Nanobody mutations against a HigA family antidote protein

The surface this nanobody covers is mostly helical, with hydrophobic side chains set among acidic, basic and amide groups and a stretch of loop along one edge. It belongs to a HigA family addiction module antidote protein from Verrucomicrobiales. All structures here are generated by modelling, and the effects on binding are predicted from those structures, not measured.

Target sequence: MNSKSTAIPRDPLKIPKPVSNPAAAVIRDTLEHQGISQVAAAKAMNISTAQLSDIIRQRKGVSAAIAIRFQFCFGVPADFLVRLQAQHDFQKALHAKGPDIRLEVTSLVAEA

Starting nanobody: EVQLVESGGGLVQAGGSLRLSCVASGIIIDDDYLAWYRQPPGNERDWVATIYRKMTFYADSVKGRFTVSRDNAKNTLYLQMNSLEPEDTATYYCWDITNDIWGQGTLVTVSS

The two are predicted to dock like this:
Amino acid sequence: MNSKSTAIPRDPLKIPKPVSNPAAAVIRDTLEHQGISQVAAAKAMNISTAQLSDIIRQRKGVSAAIAIRFQFCFGVPADFLVRLQAQHDFQKALHAKGPDIRLEVTSLVAEA
Amino acid sequence: EVQLVESGGGLVQAGGSLRLSCVASGIIIDDDYLAWYRQPPGNERDWVATIYRKMTFYADSVKGRFTVSRDNAKNTLYLQMNSLEPEDTATYYCWDITNDIWGQGTLVTVSS
Repeated sequence: MNSKSTAIPRDPLKIPKPVSNPAAAVIRDTLEHQGISQVAAAKAMNISTAQLSDIIRQRKGVSAAIAIRFQFCFGVPADFLVRLQAQHDFQKALHAKGPDIRLEVTSLVAEA
Repeated sequence: EVQLVESGGGLVQAGGSLRLSCVASGIIIDDDYLAWYRQPPGNERDWVATIYRKMTFYADSVKGRFTVSRDNAKNTLYLQMNSLEPEDTATYYCWDITNDIWGQGTLVTVSS
């Protein structure tokens, strides 16, 4: 259907809300289930408490290195965390940047 | 062929309950990392719940109301949704994280 050159309407359901990062939730909830403080976890992982807090608060994503440290310390598979983080990043980028990128690019694939 | 098929969606009144199923064929999902995501109309696909073996994790917005589970004999992932709210209205997708396979989705509409 023709969009009539009108920008996609801003509707209330599209207003940004905090999006839960499953990789951060797994880290937070694993520590809670095991009764381990962030200070003790950061020490075991050999990272700063500030770095771990930023991950749990979703200020920073879960890197492969963090995922590996977490696996060695707490037994959660690192590739599980990495895959969760990657999907989170993709969905956030798609929502935040997808409409603009669509307008900026030219498809070289035949449309059905 | 390998596929995941969601079912159980529909129209439900606020406060009601619904149970979603995701049946896998062409693969065995016993030890896979599995998740439920949902996409509200016009919004990004958001994480809902994740399960691996005995570990379950939930987005904060659904904790205490939703339960993810699996029945390995039926090769099926479930999402039990209780105390549904209009904000839970979305297309729900299952994701086999291990194999990177998504289902086609099942629509849940929660009316006031």

Residues are numbered sequentially along each chain, not by an antibody convention. In the starting model, the binder's Tyr33, Thr50 and Tyr52 cover the target patch formed by Pro77, Asp79 and Phe80, while CDR3 meets the target's Arg83 and Gln87. The binder's Phe57 lies against the target's Val26 and Asp29. The framework takes part too: Trp47 rests on the target's Ser20, Pro22 and Ala25, and Asp60 and Lys63 form salt bridges with the target's Arg28 and Asp29, respectively. Each mutant is made from the working design, the best so far, and is compared with it.

Tyr52Arg/Phe57Trp, both in CDR2, makes the modelled interaction much weaker. Tyr52 packs against the target's Pro77, whereas arginine finds no lasting partner. Trp57 keeps the target's Val26 but exchanges Asp29 for Phe80, and the binder's Tyr33 loses its hold on the target's Asp79. A flexible, charged chain is probably a poor substitute for a ring lying on proline, though either mutation could be responsible. The starting sequence remains the working design.

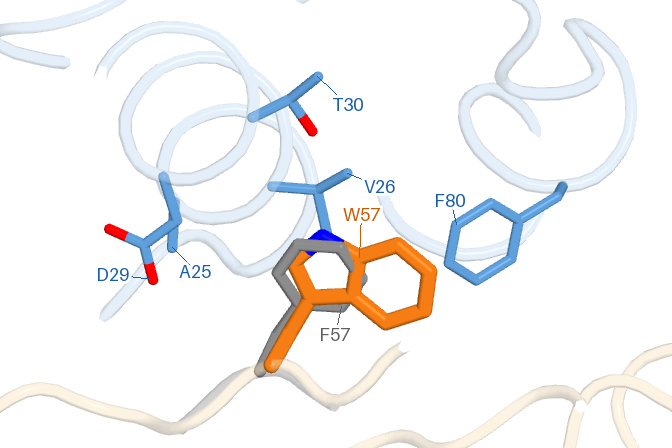
Phe57Trp near the target's Val26, Asp29 and Phe80, with the old side chain in gray, the new one in orange and target residues in blue. Each close-up shows one of several predicted models, with close polar atoms joined by dashes; the text follows the consensus of the predictions, so the two can differ.

Tyr33Glu/Thr98Asn is strongly disfavored by the calculation and is dropped. No reliable pose emerges, so the new contacts are unknown. In the working design, Tyr33 of CDR1 packs on the target's Pro77, Asp79 and Phe80 and hydrogen-bonds to Asp79, while Thr98 of CDR3 bonds through its backbone to the target's Arg83. Glutamate would replace that ring with a negative charge beside Asp79, a plausible source of trouble, but the asparagine's share cannot be separated.

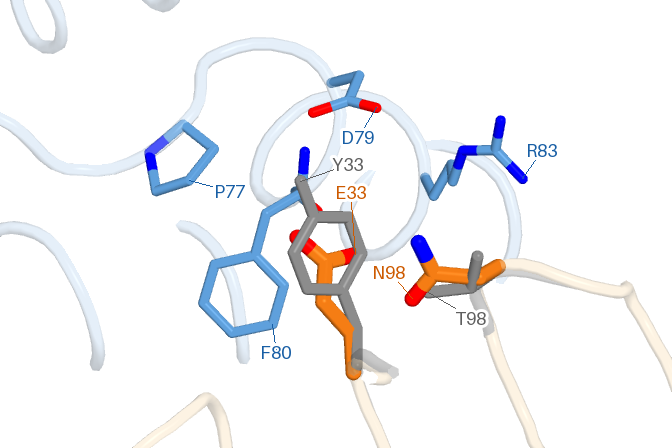
Tyr33Glu/Thr98Asn laid onto the earlier design's pose, beside the target's Pro77, Asp79, Phe80 and Arg83.

With Ile97Glu in CDR3, the modelled interaction becomes far weaker, and the mutation is discarded. Again the model cannot place the binder with confidence. Ile97 packs against the target's Arg83 and makes a backbone hydrogen bond to it. An acid might seem a natural partner for arginine, but the result suggests that the nonpolar contact matters more here.

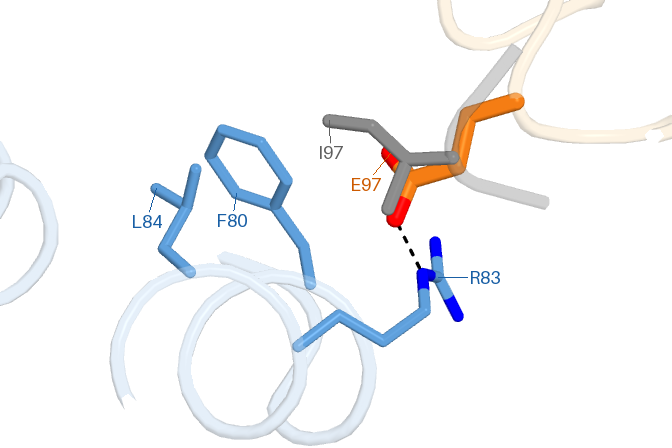
Ile97Glu beside the target's Phe80, Arg83 and Leu84.

Ile97Phe also gives a much weaker modelled interaction and is not kept. The ring reaches the target's Pro77, Asp79 and Phe80 as well as Arg83, but the backbone bond to Arg83 disappears and the binder shifts. Its Tyr33 loses the target's Asp79, and its Glu44 loses the target's His95. Phenylalanine seems too bulky, intruding on the patch that Tyr33 occupies, so hydrophobicity alone is not enough.

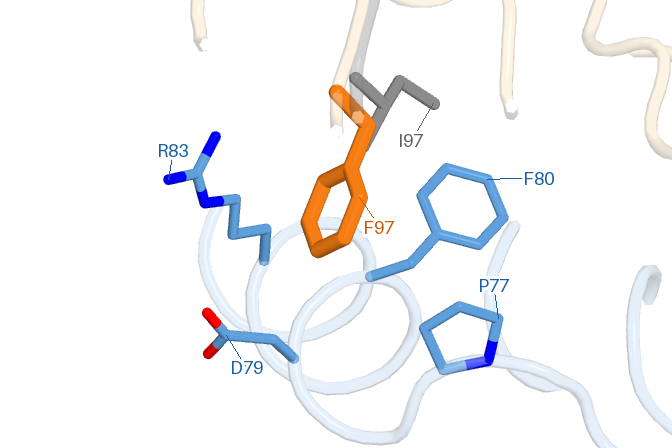
Ile97Phe with the old binder laid onto the new pose, near the target's Pro77, Asp79, Phe80 and Arg83.

Tyr33Arg/Met55Arg strengthens the modelled interaction and becomes the working design. Arg33 still packs on the target's Pro77 and Phe80, and it replaces tyrosine's hydrogen bond to Asp79 with a salt bridge. Arginine suits such a site because its aliphatic stem can lie on a ring while its tip meets a carboxylate. In CDR2, Arg55 touches the target's His33, where methionine had no stable contact. The binder's Ile97 also gains the target's Phe80, and its Asp60 a backbone hydrogen bond with the target's Ser20. Either arginine, or both, may account for the gain.

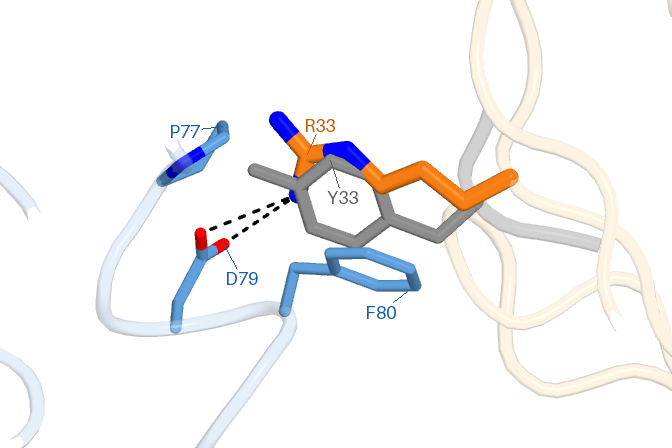
Tyr33Arg beside the target's Pro77, Asp79 and Phe80.

The calculation strongly disfavors Arg33Val, so arginine stays. Valine touches the target's Phe80 but loses Pro77 and cannot pair with Asp79. The binder's Asp60 also gives up its bond to the target's Ser20, and a new contact between Ile97 and the target's Leu84 does not compensate. This single mutation shows that position 33 matters in its own right, probably through its reach to Asp79.

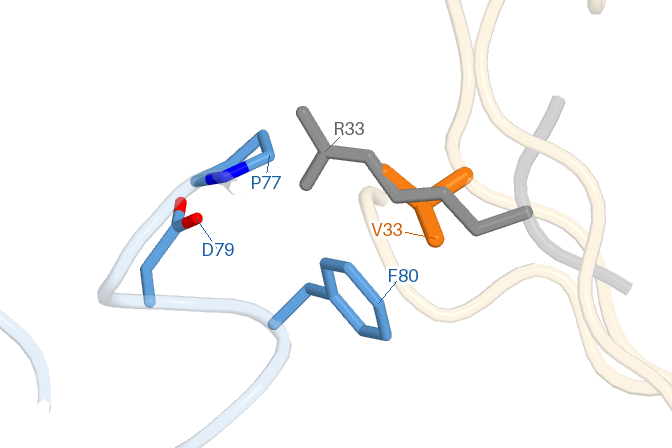
Arg33Val beside the target's Pro77, Asp79 and Phe80.

Ile97Asp weakens the modelled interaction and is set aside. Aspartate does form a salt bridge with the target's Arg83, but isoleucine's packing on Phe80 and Arg83 is lost, along with the backbone bond. The pose moves, and the framework trades its packing on the target's Gln87, Gln91 and His95 for other contacts, including hydrogen bonds to the two glutamines. The new charge pair apparently does not repay the loss of a well-fitted nonpolar side chain.

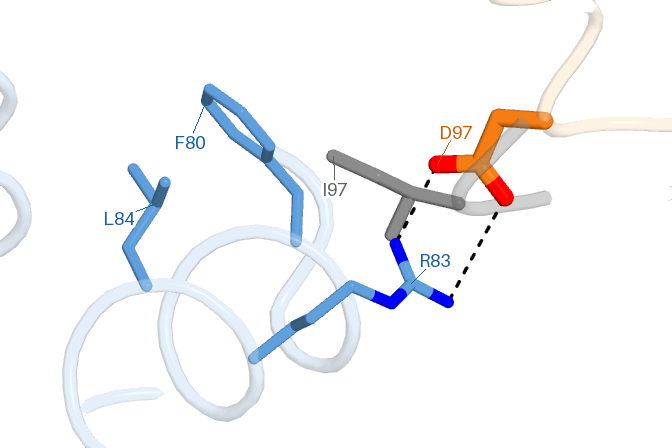
Ile97Asp beside the target's Phe80, Arg83 and Leu84.

Ala59His/Trp95Phe leaves the modelled interaction about the same, and the working design is unchanged. In CDR2, His59 packs on the target's Ser20, which alanine only grazes. In CDR3, Phe95 lies on the target's Gln87 as tryptophan does. The binder's Asp60 moves from the target's Ser20 to Pro18 and Val19, while Trp47 loses Ser20 and Ile97 loses its backbone bond to the target's Arg83. A smaller ring seems able to serve at position 95, although opposing effects of the two mutations could be cancelling.

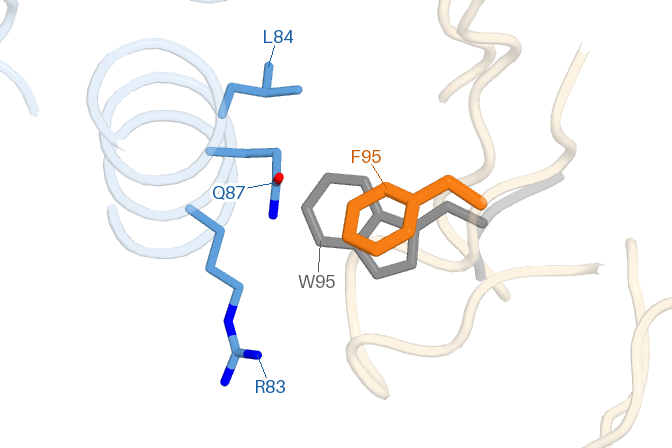
Trp95Phe near the target's Arg83, Leu84 and Gln87.

Thr50Gly/Phe57Asp makes the modelled interaction far weaker and is abandoned. No trustworthy pose is found. Glycine removes the CDR2 side chain that packs on the target's Phe80, and aspartate replaces the ring lying on the target's Val26 and Asp29. Lost packing and repulsion from Asp29 are both likely costs, but the pair does not reveal which dominates.

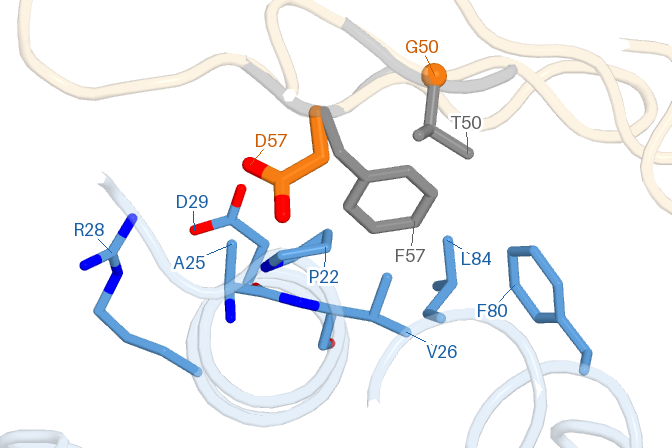
Thr50Gly/Phe57Asp laid onto the earlier design's pose, near the target's Val26, Asp29 and Phe80.

Arg33Ser/Phe57Trp is disfavored by the calculation and is not carried forward. Serine retains the target's Phe80 but loses Pro77 and the Asp79 salt bridge. Trp57 packs on the target's Val26 and Phe80 and hydrogen-bonds to Thr30 and the Val26 backbone. Elsewhere, Arg55 gains a bond to the backbone of the target's Phe74, while Trp47 and Asp60 lose the target's Ser20. The decline is milder than with Arg33Val, but it is unclear whether serine is less harmful or tryptophan partly compensates.

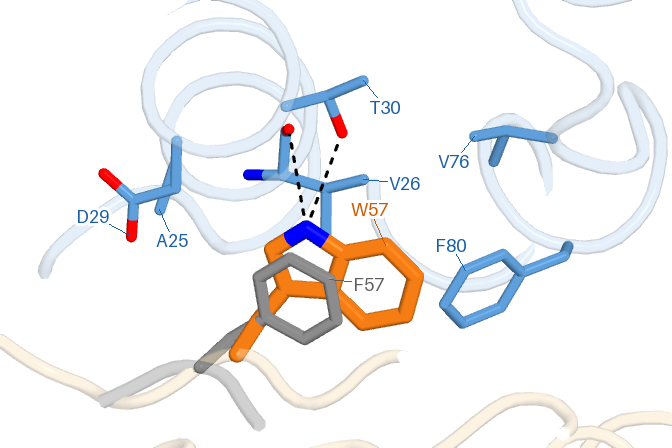
Phe57Trp near the target's Val26, Asp29, Thr30 and Phe80.

Asp32Ser in CDR1 is favored by the calculation and joins the working design. Neither side chain holds a contact with the target. The differences appear elsewhere: the binder's Trp47 gains the target's Asn21, and its Asp60 packs on Pro18 and makes a backbone-to-backbone bond with Val19 in place of the one with Ser20. Ile97 loses its backbone bond to the target's Arg83. These contacts do not explain how the mutation acts, though an effect on loop shape or overall charge is possible.

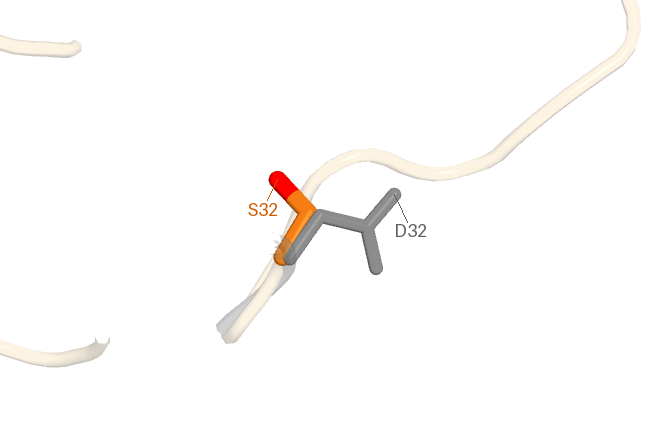
Asp32Ser, with no target residue close enough to be drawn.

For Tyr52Leu/Trp95Asp, the modelled interaction is much weaker, and the pair is rejected. Tyr52 spans the target's Pro77 and Phe80 in the working design, but leucine reaches only Phe80. Asp95 loses tryptophan's contact with the target's Gln87, and the binder's Tyr37 comes away from Gln87 too. Contacts with the target's Val19 and Asn21 are also lost. Flat rings probably cover these spots better than either replacement, although the two effects are entangled.

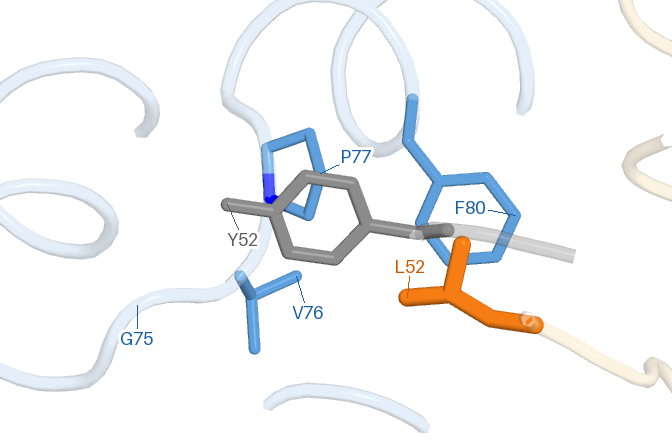
Tyr52Leu near the target's Pro77 and Phe80.

Tyr52Ile/Phe57Trp sharply weakens the modelled interaction, leaving the working design as it is. Isoleucine keeps the target's Phe80 and loses Pro77. Trp57 again trades the target's Asp29 for Phe80 and bonds to Thr30, while the binder's Arg33 loses Phe80 and its Trp47 loses the target's Ser20 and Asn21. Arginine, leucine and isoleucine at position 52 all miss Pro77, which points toward tyrosine, although each comes with a second mutation.

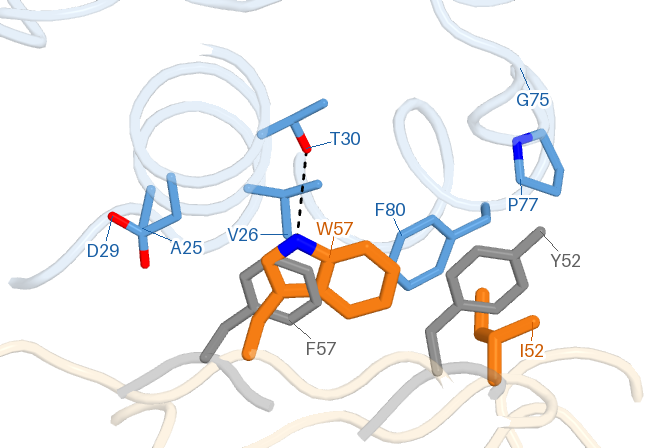
Tyr52Ile/Phe57Trp near the target's Val26, Thr30, Pro77 and Phe80.

The modelled interaction gets stronger with Lys54Arg/Thr98Asp, which becomes the working design. Position 54 in CDR2 has no lasting target contact with either side chain. Asp98 replaces threonine's backbone bond to the target's Arg83 with a salt bridge, and unlike an acid at position 97, it leaves the isoleucine's packing intact. There are compromises: Asp98 sits near the target's Asp79, and the binder's Arg33 leaves Pro77 and approaches the target's Arg83. The salt bridge is the likelier source of the gain, but it is not tested alone.

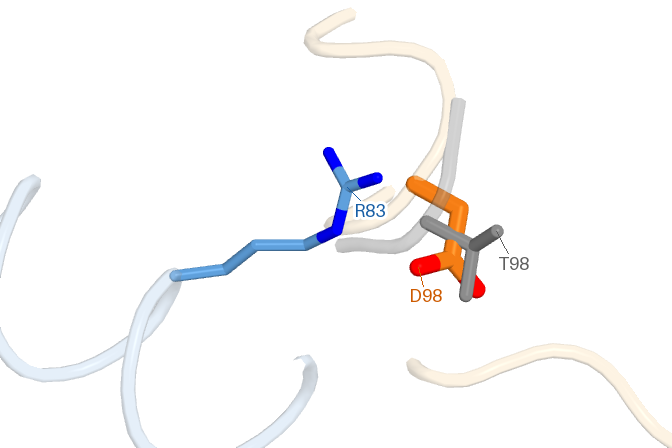
Thr98Asp beside the target's Arg83.

Arg33Ile is heavily disfavored by the calculation and is dropped. Isoleucine packs on the target's Phe80 and Arg83 and removes the closeness of two positive charges, but it gives up the Asp79 salt bridge. The binder shifts, and its framework loses contacts with the target's Asn21, Gln87 and Gln91 while gaining others at Val19 and Ser20. As with valine, nonpolar packing seems unable to replace the link to Asp79.

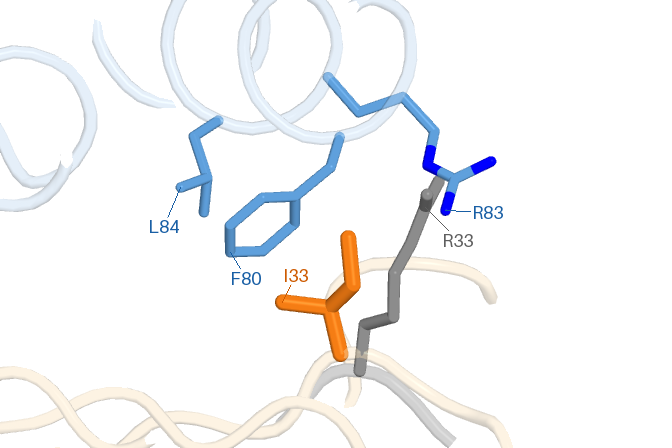
Arg33Ile with the old binder laid onto the new pose, near the target's Phe80, Arg83 and Leu84.

Arg33His gives a weaker modelled interaction, and arginine is retained. Histidine packs on the target's Phe80 but, being shorter and mostly neutral, makes no salt bridge with Asp79. The binder's Asp98 is no longer close to that acid, and its Glu44 gains a backbone bond with the target's His95. Relieving the like-charge approaches appears to be worth less than the lost bridge.

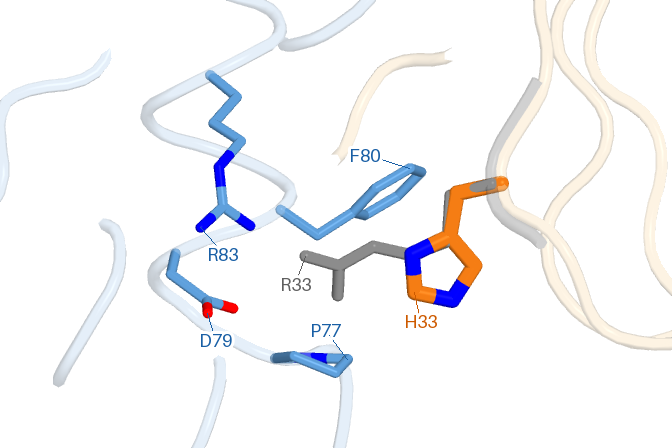
Arg33His near the target's Pro77, Asp79, Phe80 and Arg83.

The best design overall carries Asp32Ser/Tyr33Arg/Lys54Arg/Met55Arg/Thr98Asp. Its modelled interaction is much stronger than that of the starting nanobody, and its interface is predicted with confidence.

Final nanobody: EVQLVESGGGLVQAGGSLRLSCVASGIIIDDSRLAWYRQPPGNERDWVATIYRRRTFYADSVKGRFTVSRDNAKNTLYLQMNSLEPEDTATYYCWDIDNDIWGQGTLVTVSS

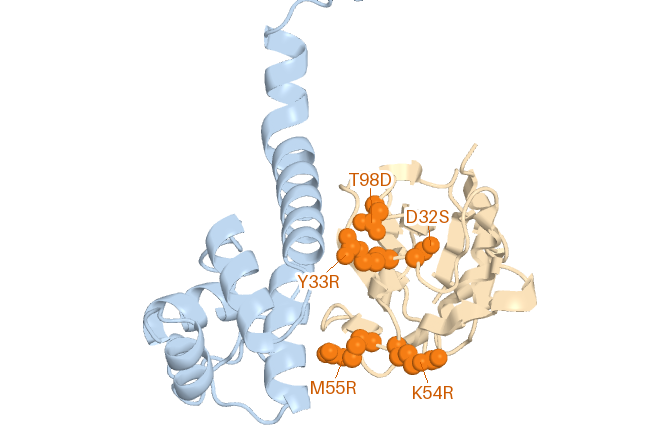
The whole final complex, with the target in pale blue, the binder in pale orange and side chains that differ from the start as orange spheres.

On this target, the predictions favor a binder that covers Phe80 and meets the neighbouring Asp79 and Arg83 with opposite charges. The clearest preferences, backed by single mutations, are for arginine at binder position 33, reaching Asp79, and a medium-sized hydrophobic side chain such as isoleucine at 97, lying on Phe80 and Arg83. The acid that pairs with Arg83 appears best placed at 98. Paired mutations suggest keeping Tyr52 over the target's Pro77, Thr50 on Phe80, Phe57 on Val26 and an aromatic ring at 95 against Gln87. Serine is favored over aspartate at 32 for reasons that remain unclear, and Arg54 and Arg55 are supported only as members of pairs. The framework contacts made by Tyr37, Glu44, Arg45, Trp47, Asp60, Lys63 and Trp102 complete the modelled interface but are not tested by mutation. The calculations argue against side chains at 33 that cannot bond to Asp79, against acids or a bulky ring at 97, and against trading the rings at 52, 57 and 95 for aliphatic or charged groups.